Scientist: This site on a DUF6527 family protein offers a strand whose backbone can take hydrogen bonds, with greasy and charged side chains close together around it. How does a 71-residue minibinder satisfy them all?

The target is: MLPPRRITIVEADTPPLRLPWRNLVLAREGNEDWAVAFRCPCGCGTRLELMVLQEVKPNWSISIEQGGRPTLSPSIWLKSGCKSHFWLRNGKVIWI

The starting binder is: MFLEEYEEDEEDGSITFRAEILDENGKEVGPPIIIQMPEGKLSKEEKEEAKKIYQEKFLKEVEKVLKALKQ

Predicted complex (target, then binder):
């Protein structure tokens, strides 16, 4: 059983080009969260960027649980490519 | 160069921006980039405004990747 995924914060308005294998990166500039980036958990390698900027609706919400474990809402549903559909809850991918 | 794809899901209103990163011969040179607008109930005007903001951010990210590949 793999460990839960973790999220690291970088001081920027965009996520870095190089992403970790399993973990997520949150781009935060001052007190504003901009985007969360990670590789699709299906293994296809697709770079997913989810905008979490609060003044843009609709947006994703991100909460960081104990141990740096992210929760994203709503679910992620890719409409092309691998068409993955999942929740990220407390660092765990829950497939739909 | 890149090939841009835009798709709106008619059932839930979500919008996906997808970029395939291509070399000069039109071949894929890396994994695609996806920025997705999550589902939400918006008026037509609100959706158009959100789409503009999401598209602007999407193109900025694609440009960042393209610049890095030229290095």
């Amino acid at each position: 059983m793999l460990p839960p995924r973790r999220i690291t914060i970088v001081e920027a308005d965009t996520p870095p080009l190089r992403l970790p294998w399993r973990n997520l990166v949150l781009a935060r500039e001052g007190n504003e969260d901009w985007a969360v980036a990670f590789r699709c958990p299906c293994g296809c390698g697709t770079r997913l960027e989810l905008m979490v900027l609060q003044e843009v609706k609709p947006n994703w919400s991100i909460s960081i649980e104990q141990g740096g474990r992210p929760t994203l809402s709503p679910s992620i549903w890719l409409k092309s490519g691998c068409k993955s559909h999942f929740w990220l809850r407390n660092g765990k991918v829950i497939w739909i | 160069m890149f090939l841009e794809e835009y798709e709106e899901d008619e059932e839930d209103g979500s919008i996906t921006f997808r970029a395939e990163i291509l070399d000069e011969n039109g071949k894929e040179v890396g994994p695609p980039i996806i920025i997705q607008m999550p589902e939400g109930k918006l008026s037509k005007e609100e959706k158009e405004e959100a789409k503009k903001i999401y598209q602007e951010k999407f193109l900025k990210e694609v440009e960042k990747v393209l610049k890095a590949l030229k290095q």

Colleague: The structures and binding changes here are all computational predictions, not observations. The binder's third strand pairs with target R47 and E49, its helix lies over target L17, M51 and V56, and its D9 and D12 form salt bridges with target K79. Each variant is compared with the template, the best design so far.

Scientist: What does E10D do, in a binder loop?

Colleague: A weaker binder is expected. E10 has no lasting contact with the target, yet with the shorter acid the binder cannot be placed reliably. The contacts don't explain this.

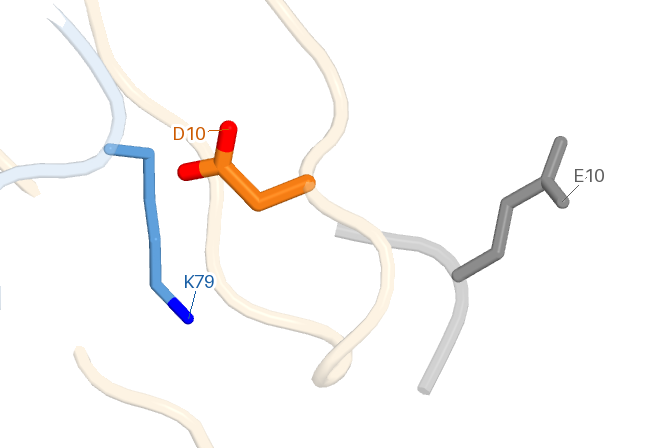
E10D overlaid on the earlier pose near target K79, with the old side chain gray, the new one orange and target residues blue. These views use one predicted model apiece and draw its polar contacts as dashes; some don't hold up in repeat predictions, and the text doesn't count them.

Scientist: And I34L, on the third strand?

Colleague: Predicted binding stays about level, so the template stands. Leucine keeps the backbone bonds to target R47 and E49 and still nestles against L48 and L78. It gives up target T46, while binder I35 reaches target M51.

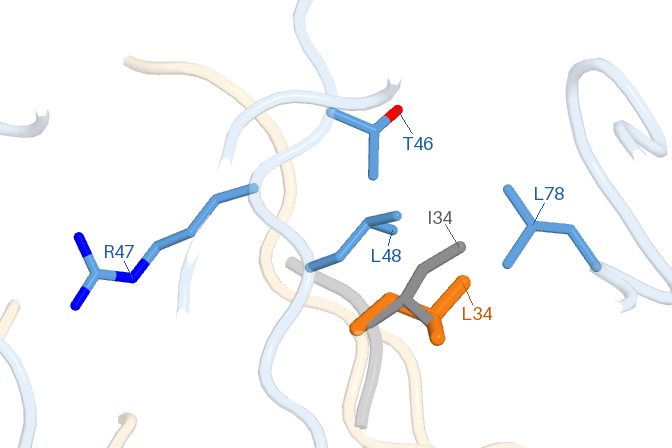
I34L with target T46, R47, L48 and L78.

Scientist: What about R18E, on the second strand?

Colleague: That variant is expected to be a weaker binder. The arginine only grazes target S80 and G81, which hardly explains why reversing its charge leaves the complex uncertain.

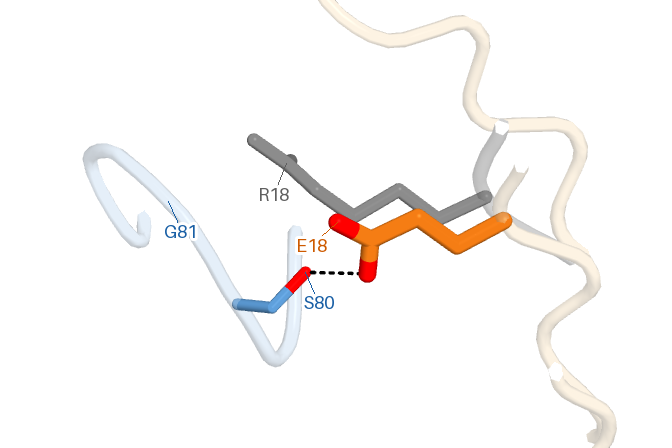
R18E beside target S80 and G81.

Scientist: Suppose the third strand takes I34L+I35Y+Q36L.

Colleague: This is expected to be a stronger binder, and becomes the template. Where I35 only brushed target E49, Y35 lies against E49 and M51. L36 trades glutamine's hydrogen bond to the target W77 backbone for packing against L50, W60 and L78, and adds a backbone bond to E49. L34 keeps isoleucine's contacts, though binder P32 loses target T46. More nonpolar burial and longer strand pairing probably help, but no substitution can claim the gain alone.

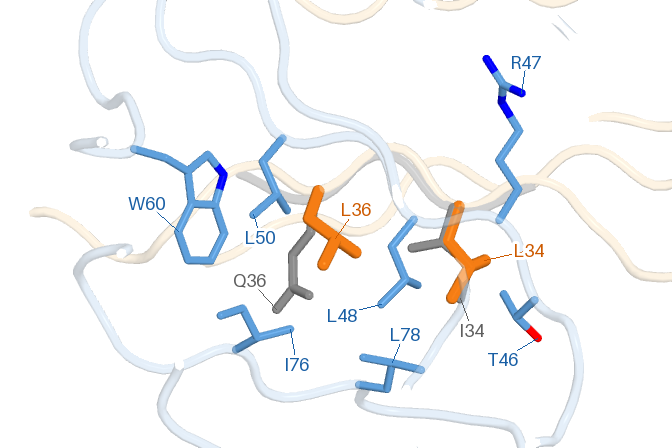
I34L and Q36L among target T46, L48, L50, W60 and L78.

Scientist: How does K64N fare, on the helix?

Colleague: It is expected to bind about as well, and is not kept. Lysine rests against target T14 and the shorter asparagine scarcely reaches it, so that contact seems to matter little here.

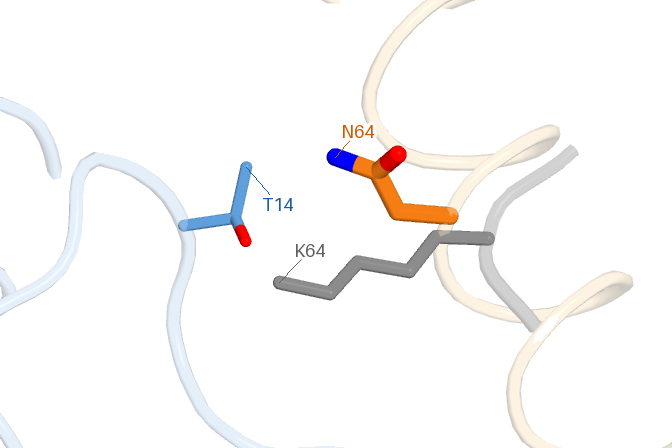
K64N next to target T14.

Scientist: And P32L, just before the third strand?

Colleague: Expect a much weaker binder. P32 makes a backbone hydrogen bond to target R47, and with leucine no dependable arrangement emerges. The larger side chain may fit poorly where the pairing begins.

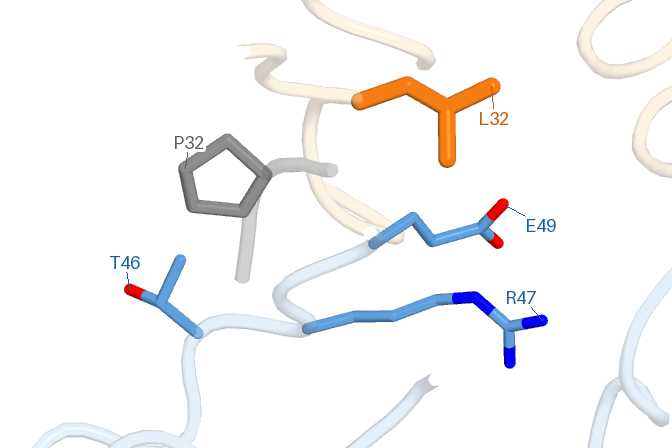
P32L overlaid on the earlier pose, with target T46, R47 and E49.

Scientist: What comes of L34R+I53L+Y54A?

Colleague: The prediction is a far weaker binder, with no trustworthy placement. Arginine puts a charge where L34 meets target T46, L48 and L78. On the helix, I53 and Y54 both touch target V56, and alanine removes a ring that also covers target M51 and hydrogen-bonds to the P58 backbone. Any of the three could contribute.

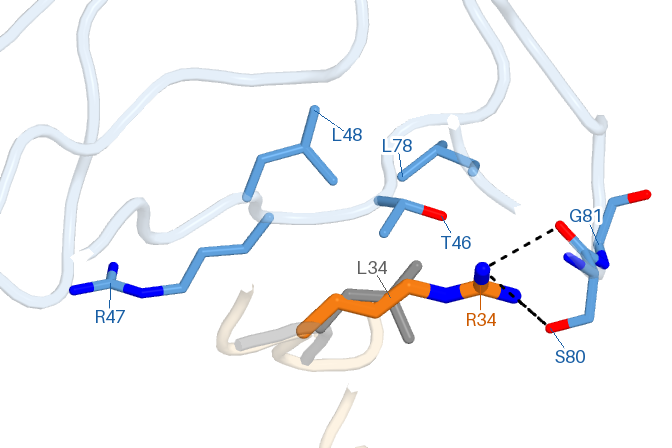
L34R with target T46, L48, L78 and S80.

Scientist: And two tryptophans, I33W+P38W?

Colleague: That is expected to be a much weaker binder. I33 leans on target R47, while P38, in the loop after the strand, sits among target P58, N59, W60 and P74. The variant has no clear docking position, perhaps because one or both rings are too bulky.

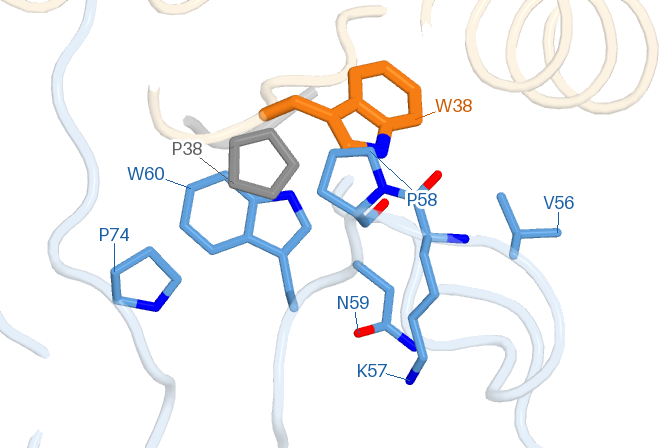
P38W overlaid on the earlier pose, with target P58, N59, W60 and P74.

Scientist: What about E61V+V65F on the helix?

Colleague: A much stronger binder is expected, and both join the template. E61 has a salt bridge to target R47 and a hydrogen bond to T14, but sits near the like-charged E49. Valine gives up those bonds and touches E49 without repulsion. F65 keeps valine's contact with target L17 and extends to R47. Binder K60 also gains a salt bridge to target D13, and binder K64 reaches L17. Charge relief and broader packing may both count.

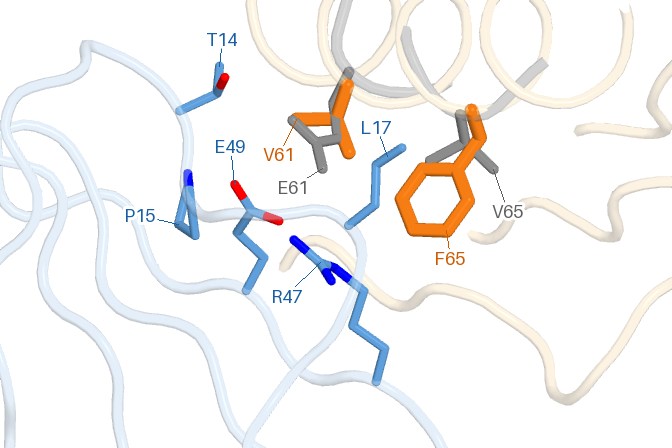
E61V and V65F facing target T14, L17, R47 and E49.

Scientist: How about P38Y+K60E+K64L?

Colleague: This should be a far weaker binder, according to the prediction, and its position is unresolved. Tyrosine may crowd the proline's niche, E60 would face the acidic target D13, and leucine cannot make K64's hydrogen bonds to target T14 and the P15 backbone. Their effects can't be separated.

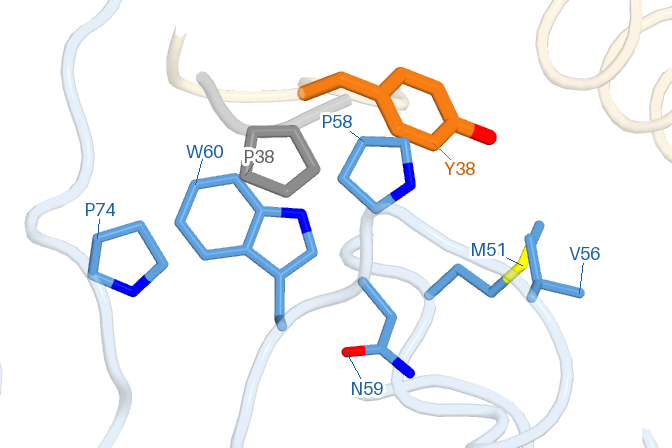
P38Y overlaid on the earlier pose, with target P58, N59, W60 and P74.

Scientist: What does P32T do?

Colleague: It is expected to give a stronger binder, the new template. Threonine keeps the backbone bond to target R47 and adds packing against T46, while binder P31 shifts from target G45 to R47. Given the leucine result, a compact side chain seems to suit this spot.

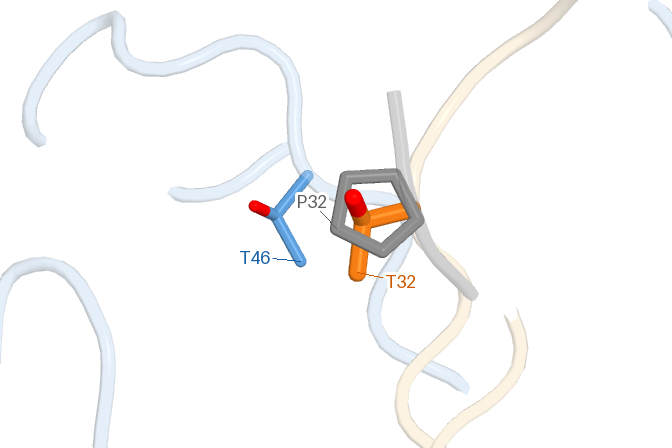
P32T beside target T46.

Scientist: And M37Q+K57D?

Colleague: A much weaker binder is predicted, without a reliable complex. M37, on the third strand, contacts target P58, and the helix's K57 lies against target M51. A more polar glutamine and a short aspartate probably serve those nonpolar partners poorly, though neither is tested alone.

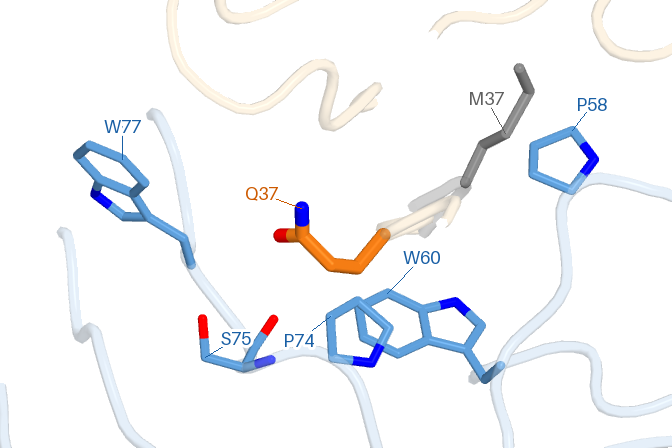
M37Q overlaid on the earlier pose, with target P58, W60 and P74.

Scientist: What happens with F65G?

Colleague: The variant is expected to be a far weaker binder. Without the ring, packing against target R47 disappears and L17 is hardly touched. Binder K64 shifts from target P15 and L17 toward D13, and binder P31 leaves R47. The ring appears important, though glycine may also loosen the helix.

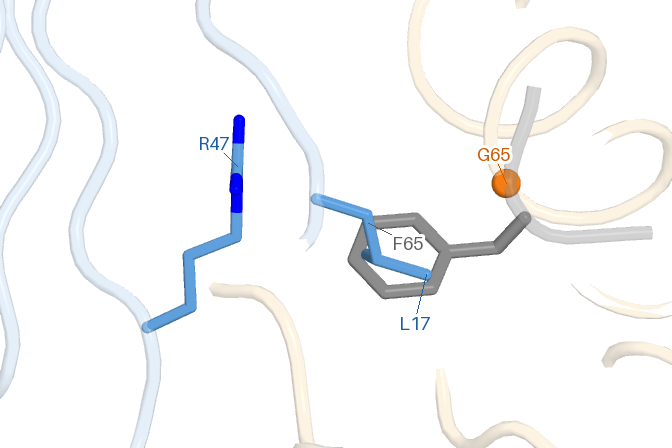
F65G with target L17 and R47.

Scientist: And E10D on the present template?

Colleague: No real change in binding is expected, and E10 stays. Neither acid holds on to the target. Since this substitution ranks worse on the starting design, its effect seems to depend on the rest of the binder.

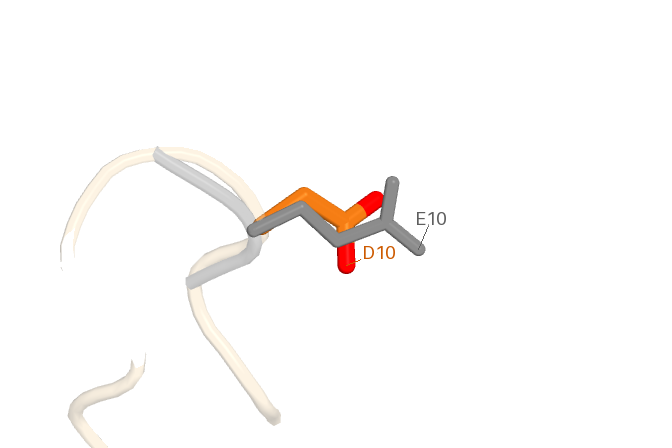
E10D, with no target residue near enough to draw.

Scientist: What about G40N, in the loop after the third strand?

Colleague: It is expected to be a stronger binder and becomes the template. Glycine makes no stable contact, whereas asparagine settles against target P58, and binder E39 now meets target P74. Fuller coverage of those prolines is a plausible reason.

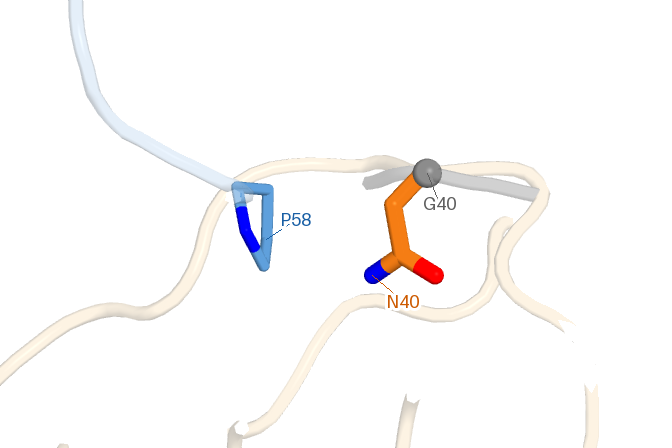
G40N next to target P58.

Scientist: And G30L, in the loop before that strand?

Colleague: Here the expectation is a weaker binder. Neither residue engages the target, but binder P31 loses target R47 and binder K64 loses target L17. The effect looks indirect, perhaps through a loop shape that glycine allows.

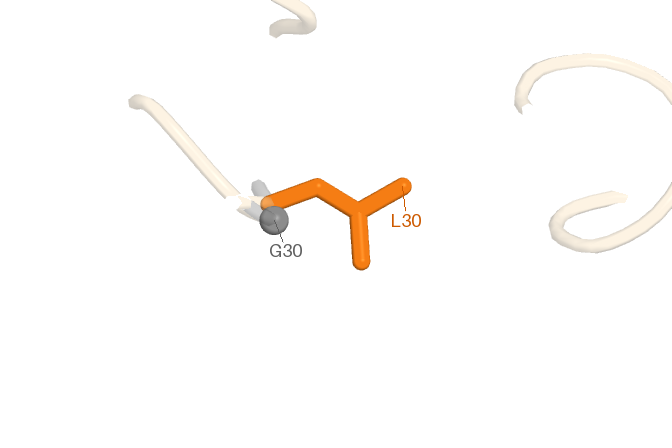
G30L, with no target residue within drawing range.

Scientist: How does P38M+F65M compare?

Colleague: It is expected to be a much weaker binder. M38 keeps proline's partners, while M65 holds target L17 but loses R47. Binder L36 gains target L50 but drops its hydrogen bond to W60, and binder P31 and E39 lose their packing. Flexible methionines may replace rigid rings poorly, though either could be responsible.

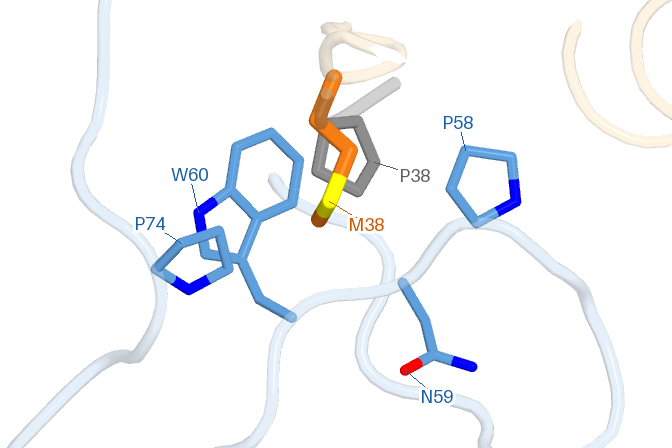
P38M among target P58, N59, W60 and P74.

Scientist: What does E8R do on the first strand?

Colleague: A weaker binder is expected. E8 has no steady partner, and arginine merely skims target K79. Binder E10 and S14 pick up that lysine, but binder D9 loses its salt bridge to it, and binder L36 leaves target L78. Added positive charge may unsettle the acids around K79.

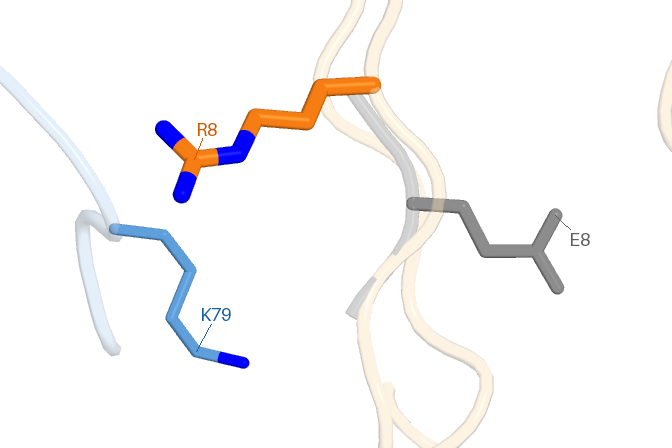
E8R near target K79.

Scientist: And E8R+E10D+Q55K?

Colleague: Predicted binding is about unchanged, so the template stays. R8 now hydrogen-bonds to the target K79 backbone, and R8, D10 and binder S14 all contact that lysine, while K55 on the helix has no partner. These gains may offset losing D9's salt bridge, L36's contact with target L78 and K64's bond to target P15.

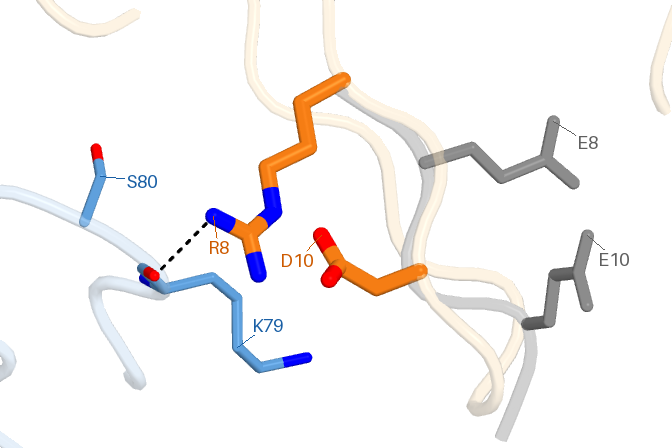
E8R and E10D with target K79 and S80.

Scientist: Which design comes out best?

Colleague: The one carrying P32T+I34L+I35Y+Q36L+G40N+E61V+V65F. It is expected to be a much stronger binder than the start, with a confidently modelled interface.

Its sequence is: MFLEEYEEDEEDGSITFRAEILDENGKEVGPTILYLMPENKLSKEEKEEAKKIYQEKFLKVVEKFLKALKQ

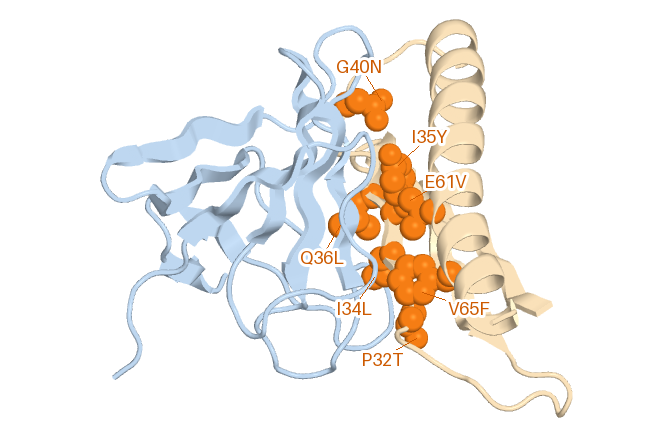
The whole final complex, target pale blue and binder pale orange, with side chains that differ from the start as orange spheres.

Scientist: So what does this target want from a binder?

Colleague: The predictions favor a strand paired with target R47 and E49, with compact threonine at binder position 32, leucines at 34 and 36, and tyrosine at 35. They favor M37, P38 and N40 around target P58. On the helix, they favor Y54 over target M51 and V56, uncharged valine at 61 beside target E49, and an aromatic ring at 65 across target L17 and R47. Binder G30 is best kept, as are the acids facing target K79. They disfavor leucine at 32, glycine at 65 and glutamate at 18. On the evidence of combined substitutions only, they also disfavor bulk at 38, charge at 34 and acids at 57 or 60.